# Refining a minibinder against a bacterial Roadblock/LAMTOR2 domain-containing protein

Target, a bacterial Roadblock/LAMTOR2 domain-containing protein: MAKLDQLIREIQTELGADFLYMEVVGSDGLSIAGANLTSLDVAAVAARLTMVVKLAGKVADKLNLGEVEENLITVDKGYSLMHELGDGSYFVVLGLARDAALGVARMLMKDYSEQLWDAIPR

Starting binder: MNKRVEENVEWLGDIAEETLRAKKKTKSKKVSDALGELIEDLDDIKDEVLEAYRKRMRRLARQ

Folding the sequences together gives this model.
């Protein structure tokens, strides 16, 4: 937990003003760590997005597209970037400002993915 | 059981019910088969969510 919180703070610092929220979420839709700079109930948002991530996985499997690495939802108020960790039993939900540079966010998810996975109590 | 897990399971059930109603109305076999596959996927997702939750509870009980 302490290591996971540290990694989240590092990602928050790297994204600066682009960072809105981050949750590390299990396959049951429950967050185990996160940070939220918004007024949204982000844990509830993450729980709903877990269903989206799981269905995207079913679609990819059914169409033989390979493994899903990322889901992205673009809305008026920003982005929700979802990135799978390890064997896919956990994932990150990263909320970003509408004017965020997605390339930076994607690079951070790639760079931190293994550390985040290793820090999850399992 | 956690309220958010319960809400998602209920939501999956609601979607499956609406999907079944649509499946019963269509005369297209191709559309009917696709809707049946969606119902199966929604059931699979529900089972996965519940199993992940049980695993979390067993792990927490050991700590």
């Amino acid at each position: 937990m302490a290591k996971l919180d540290q990694l989240i703070r590092e990602i928050q610092t790297e994204l600066g003003a682009d960072f809105l929220y981050m949750e590390v979420v299990g396959s049951d839709g429950l967050s185990i760590a996160g940070a939220n700079l918004t007024s949204l109930d982000v844990a509830a948002v993450a729980a709903r997005l877990t269903m989206v991530v799981k269905l995207a996985g079913k679609v990819a499997d059914k169409l033989n597209l390979g493994e899903v690495e990322e889901n992205l939802i673009t809305v008026d108020k920003g982005y929700s970037l979802m990135h799978e960790l390890g064997d896919g039993s956990y994932f990150v939900v990263l909320g970003l400002a509408r004017d965020a540079a997605l390339g930076v966010a994607r690079m951070l998810m790639k760079d931190y993915s293994e550390q985040l996975w290793d820090a999850i109590p399992r | 059981m956690n309220k958010r897990v319960e809400e998602n399971v209920e939501w999956l059930g609601d979607i499956a019910e609406e999907t079944l109603r649509a499946k019963k109305k269509t005369k297209s076999k191709k559309v009917s088969d696709a809707l049946g596959e969606l119902i199966e996927d929604l059931d699979d997702i529900k089972d996965e969510v519940l199993e992940a939750y049980r695993k979390r509870m067993r792990r927490l009980a050991r700590q």

All structures and binding outcomes here are computed predictions, and none has been checked by experiment.

## The two binder helices

Step 1 makes R4K+Y53M. Binder Arg4, on the first helix, forms a salt bridge with target Asp41 and lies against target Ala43, Ala44 and Ala47. Binder Tyr53, on the second helix, rests on target Leu30. Should the binder carry both replacements, its predicted affinity will fall. No reliable binding mode emerges, and either change could be responsible.

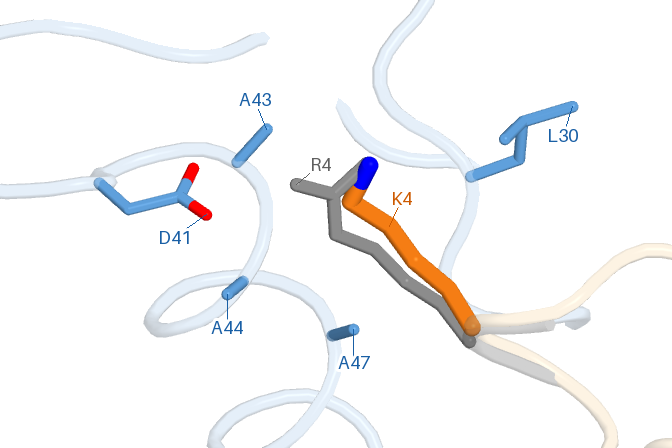
R4K beside target Leu30, Asp41, Ala43, Ala44 and Ala47, with the old side chain gray, the new one orange and target residues blue. Here and below, any dashes link polar atoms that lie close in one sampled model; the text goes by what most predictions agree on, which may be fewer bonds.

Step 2 is E37D, at a second-helix glutamate that only grazes target Lys62. In this binder, E37D is predicted to leave binding about the same, so the starting design remains the current lead. Asp37 settles against the lysine and keeps the negative charge, which may explain the small effect.

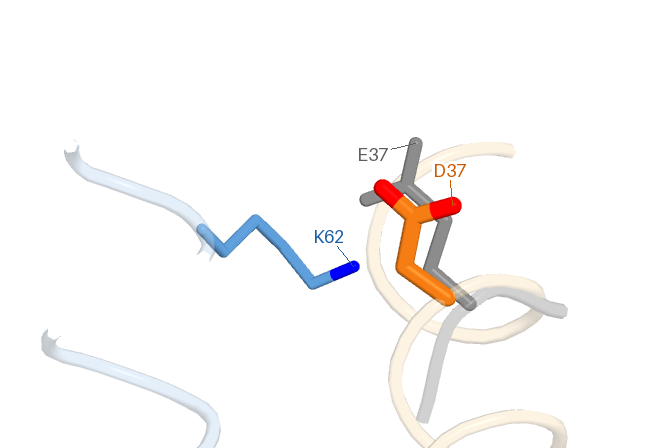
E37D beside target Lys62.

## Around target Leu30 and Met51

Step 3 combines R4M+L38V+V49F. Binder Arg4 covers the target's alanine patch, Leu38 brushes target Leu55, and Val49 sits against target Asp28, Met51 and Lys54. Benchmarked against the current lead, the variant ranks far lower for predicted binding. Its placement is uncertain. A phenyl ring may crowd the space that valine fills, but the effects cannot be separated.

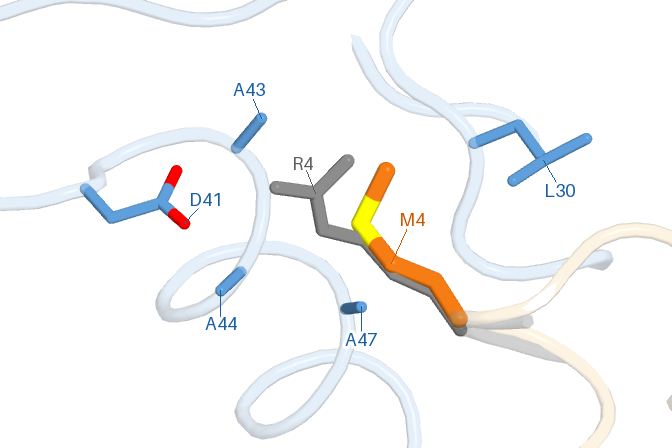
R4M with target Leu30, Asp41 and the alanine patch.

Step 4 tests V5R, where the binder's valine touches target Leu30. Judged against the current lead, this variant's modelled hold is far looser. No dependable complex forms, and this time a single replacement is responsible. A long, charged side chain probably suits this compact hydrophobic contact poorly.

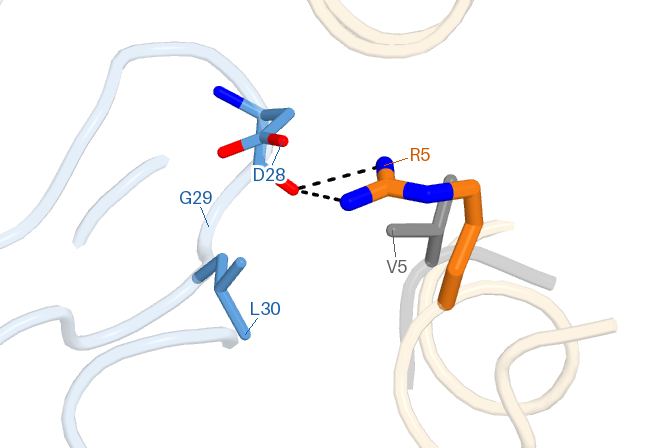
V5R near target Asp28, Gly29 and Leu30.

Step 5 brings N2F+E37L+V49I. Binder Asn2, in the opening loop, touches target Leu30, Glu37 grazes target Lys62, and Val49 meets target Asp28, Met51 and Lys54. Together these replacements compromise predicted affinity. Phe2 and Leu37 keep their predecessors' contacts, while Ile49 loses Met51. That loss may reflect a poorer fit, though it is not tested alone.

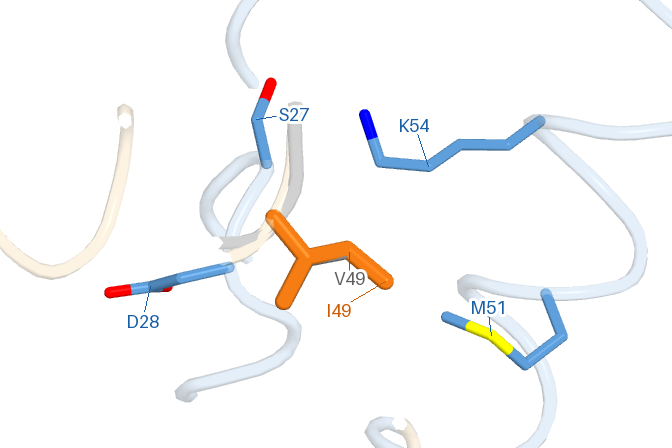
V49I among target Ser27, Asp28, Met51 and Lys54.

## The target's lysines and neighboring surface

Step 6 pairs N2H+D44E. Binder Asn2 lies on target Leu30, and binder Asp44 forms a salt bridge with target Lys58. Should the binder carry this pair, its expected affinity will hold roughly steady, leaving the current lead in place. His2 and Glu44 preserve both interactions, so the longer acid apparently serves as well as the shorter.

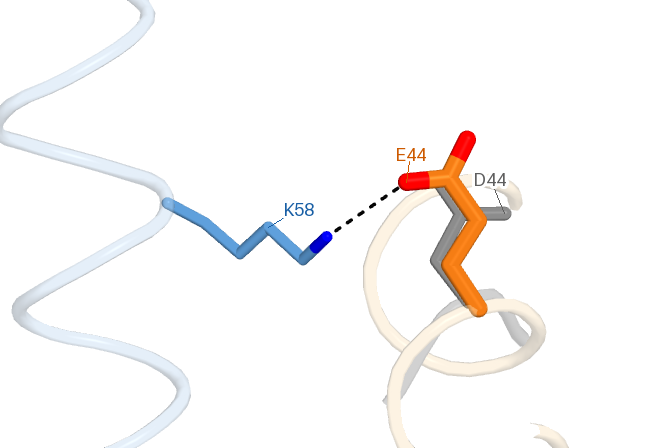
D44E beside target Lys58.

Step 7 makes V5I+D41N+Y53I. Binder Val5 and Tyr53 both touch target Leu30, while binder Asp41 leans on target Lys58 and pairs with the charge of Lys62. In this binder, the combination sharply reduces predicted binding. There is no trustworthy structure to explain why. Reshaping the contacts around Leu30 could matter, and the lost charge cannot be singled out.

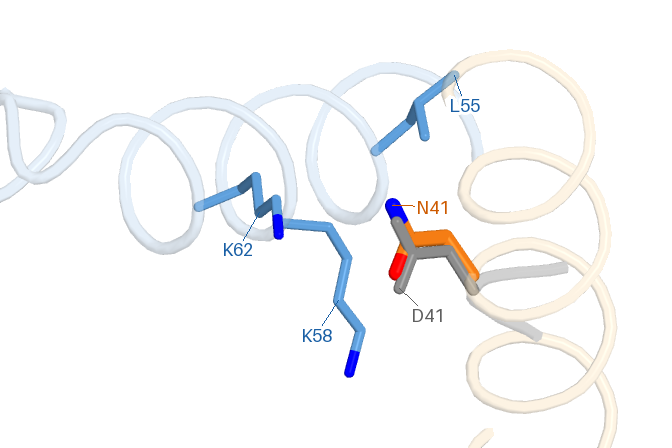
D41N near target Leu55, Lys58 and Lys62.

## The target's hydrophobic face

Step 8 is V5S+W11A+Y53R. Binder Val5 and Tyr53 flank target Leu30, and binder Trp11 covers target Arg48 and Met51. Benchmarked against the current lead, the variant ranks far lower in computed binding. It finds no convincing position on the target, plausibly because so much nonpolar surface disappears at once.

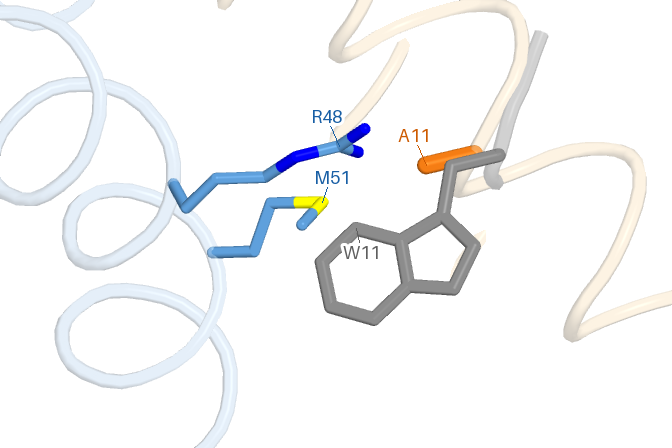
W11A beside target Arg48 and Met51.

Step 9 combines R4M+W11F+R56F. Binder Arg4 meets target Asp41 and the alanines, and Trp11 meets target Arg48 and Met51. Binder Arg56 forms a salt bridge with target Asp28, touches Leu30 and hydrogen-bonds to its backbone. Judged against the current lead, the variant's predicted grip is much looser. The complex is unresolved, but phenylalanine cannot supply Arg56's polar bonds, which may contribute.

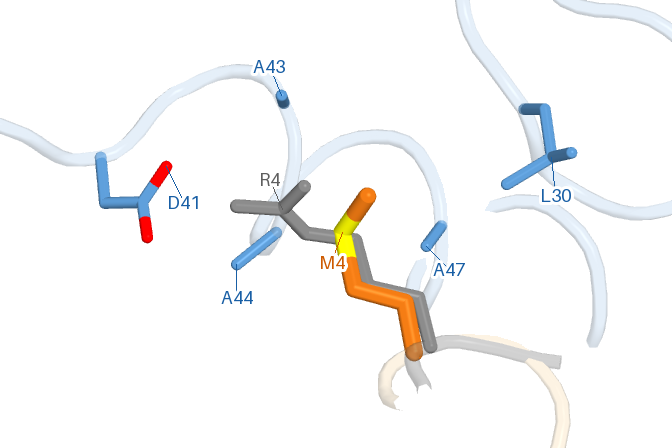
R4M facing target Leu30, Asp41, Ala43, Ala44 and Ala47.

Step 10 tries N2F+E7W+V49R. Binder Asn2 touches target Leu30, Glu7 skims target Arg48, and Val49 nestles by target Asp28, Met51 and Lys54. These replacements severely compromise predicted affinity. No credible arrangement results. Arginine may be too bulky for position 49 and would bring positive charge near Lys54, although the other changes could share the blame.

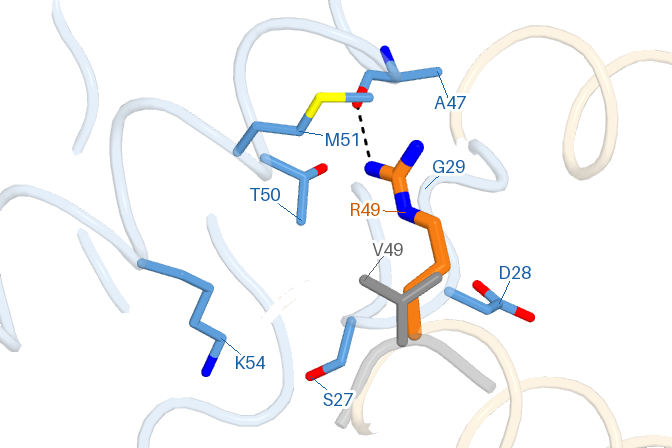
V49R with nearby target residues including Asp28, Met51 and Lys54.

Step 11 makes R4L+T19A+I39V. Binder Arg4 bridges to target Asp41 across the alanine patch, whereas Thr19 and Ile39 have no lasting target contact. Should the binder carry all three, its predicted affinity will rise, and this variant becomes the current lead. Leu4 gives up the salt bridge, keeps the alanines and adds target Leu30, while Ala19 and Val39 still make no steady contact.

Leucine plausibly suits this nonpolar patch, but its companions might help through the binder's fold. Lysine and methionine at position 4 appeared only alongside other interface changes, so they offer no clean comparison.

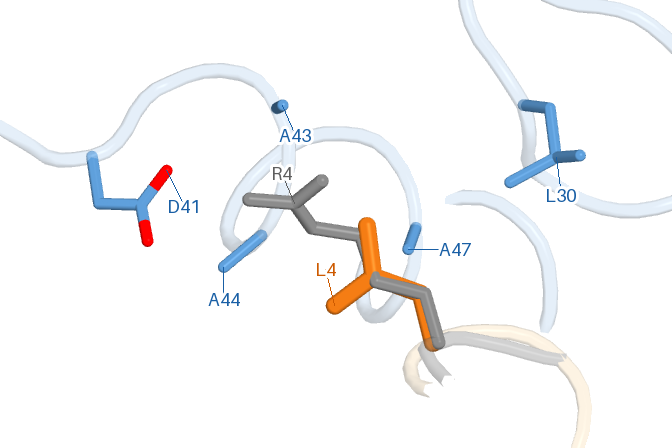
R4L with target Leu30, Asp41, Ala43, Ala44 and Ala47.

## Polar contacts across the interface

Step 12 pairs E37S+V49Q. In the current lead, binder Glu37 forms a salt bridge with target Lys62, and Val49 still meets target Asp28, Met51 and Lys54. In this binder, the pair reduces predicted binding. Ser37 hydrogen-bonds to Lys62, while Gln49 touches Asp28 and bonds to its backbone but leaves Met51 and Lys54. The new hydrogen bonds apparently fail to repay the lost packing and charge pairing.

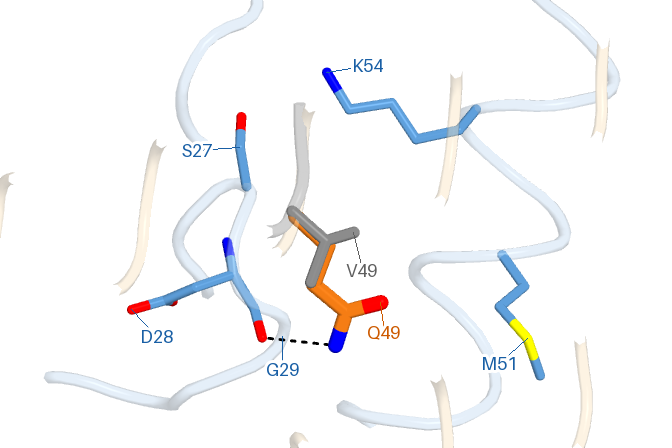
V49Q near target Ser27, Asp28, Gly29, Met51 and Lys54.

Step 13 is N8T. Binder Asn8 hydrogen-bonds to target Arg48 and the backbone of Ala47, and also touches Met51. Benchmarked against the current lead, N8T ranks lower for predicted binding. Thr8 merely rests on Ala47, probably lacking the amide's reach. Elsewhere, binder Leu38 gains contact with target Leu55, but binder Asp44 loses its salt bridge and Arg56 its backbone hydrogen bond.

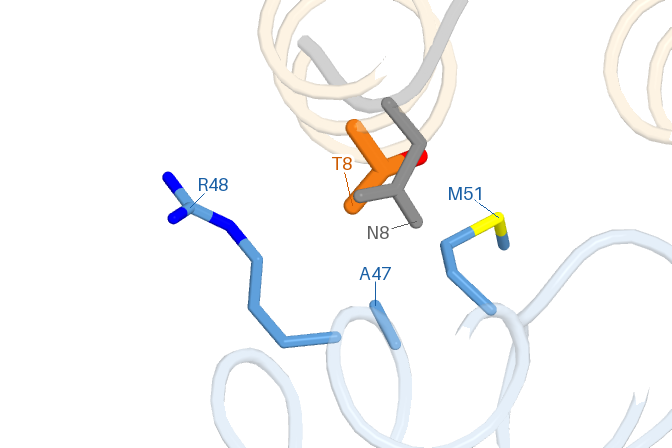
N8T beside target Ala47, Arg48 and Met51.

Step 14 brings D41T+R59H. Binder Asp41 contacts target Lys58 and forms a salt bridge with Lys62, while binder Arg59 grazes target Tyr90, Pro121 and Arg122. Judged against the current lead, the modelled hold is neither firmer nor looser, and the pair is set aside. Thr41 keeps only Lys58, and His59 settles on Arg122. The same Asp44 and Arg56 bonds vanish as in step 13, suggesting that they are dispensable.

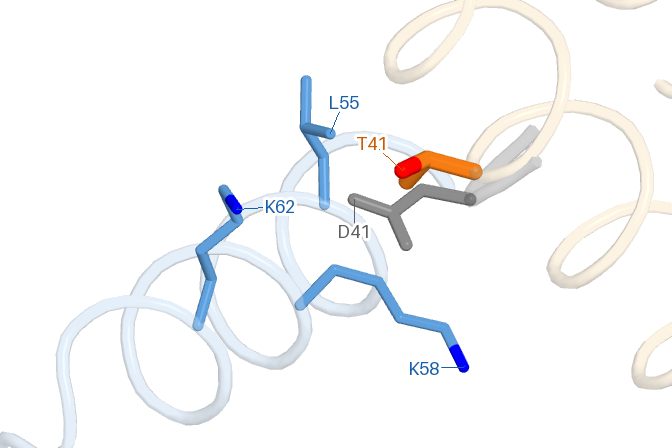
D41T near target Leu55, Lys58 and Lys62.

Step 15 makes D41I+Y53T, changing the binder's partner for target Lys58 and Lys62 and its aromatic contact with target Leu30. The replacements are predicted to spare affinity without displacing the current lead. Ile41 retains Lys58, while Thr53 trades Leu30 for contact and a hydrogen bond with target Asp28. Those Asp44 and Arg56 bonds disappear again. Position 41 seems not to require a charge, and threonine's new bond may offset the missing ring.

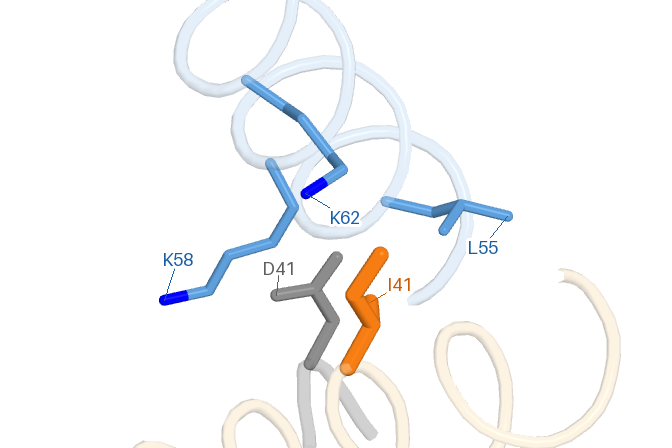
D41I near target Leu55, Lys58 and Lys62.

Step 16 tests R56M. Binder Arg56 pairs with target Asp28 and engages both the side chain and backbone of Leu30. Should the binder carry R56M, its expected affinity will fall. Met56 only skims target Asp28 and Tyr90. Since the backbone bond seemed expendable earlier, the salt bridge and Leu30 packing are the likelier costs.

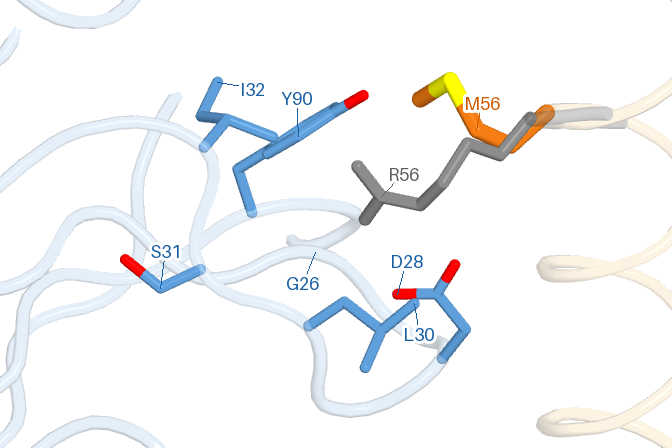
R56M with nearby target residues including Asp28, Leu30 and Tyr90.

## The second helix along target Lys54 to Lys62

Step 17 pairs E37D+L42A. Binder Glu37 forms a salt bridge with target Lys62, and Leu42 has no persistent target contact. In this binder, the pair boosts predicted binding and joins the current lead. Asp37 touches Lys62 without the salt bridge, Ala42 makes no steady contact, and binder Asp44 loses its bridge to target Lys58. The contacts do not explain the gain. E37D alone was neutral in the starting design, so Ala42 or the changed background may matter.

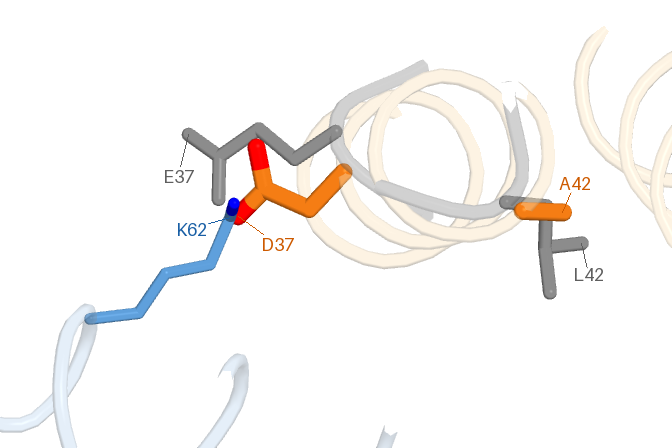
E37D+L42A, shown with target Lys62.

Step 18 is I45V, where the binder's isoleucine lies against target Lys54, Leu55 and Lys58. Benchmarked against the current lead, I45V ranks higher for predicted binding and is kept. Val45 preserves those contacts, and binder Trp11 now reaches target Leu55, although Asn8 loses its bond to the backbone of target Ala47. The smaller side chain may let the helices seat more snugly.

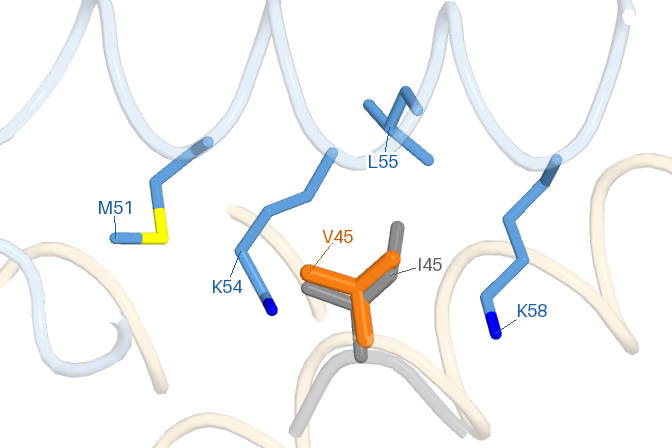
I45V among target Met51, Lys54, Leu55 and Lys58.

## What the target wants

The best design carries R4L+T19A+E37D+I39V+L42A+I45V. Its interface is modelled with confidence, and its predicted binding ranks far above that of the starting binder.

Final binder: MNKLVEENVEWLGDIAEEALRAKKKTKSKKVSDALGDLVEDADDVKDEVLEAYRKRMRRLARQ

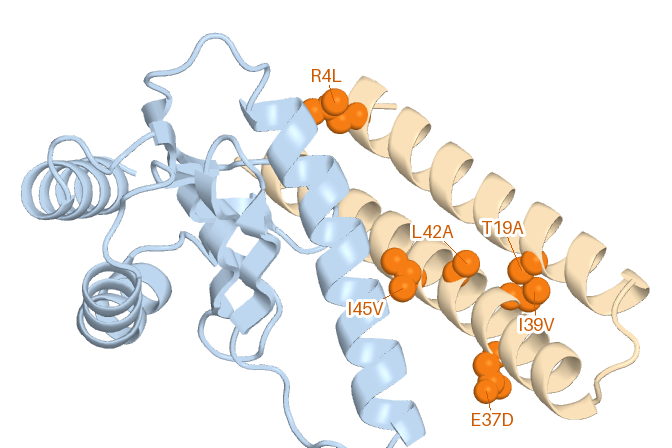
The final complex, with the target pale blue, the binder pale orange and the changed side chains as orange spheres.

The predictions favor a closely fitted hydrophobic center. Binder Leu4 covers the target's alanine patch and joins Val5 on target Leu30, while binder Trp11 and Leu12 lie on the target helix bearing Met51 and Leu55. Valine is favored at binder positions 45 and 49. Every variant that replaced Val5, Trp11 or Val49 fared worse, though only V5R was tested alone.

Around that center, the predictions favor an amide at binder position 8 for target Arg48, and arginine at position 56 for target Asp28. Binder Glu48 pairs with target Lys54 and Lys58, and binder Glu40 and Asp41 with target Lys62. Glu40 and Glu48 were never varied, and position 41 can tolerate uncharged residues.

The changes to avoid are a long charged residue at binder position 5, bulky or polar residues at position 49, and loss of the polar groups of Asn8 or Arg56. Overall, the predictions favor good fit over keeping every salt bridge.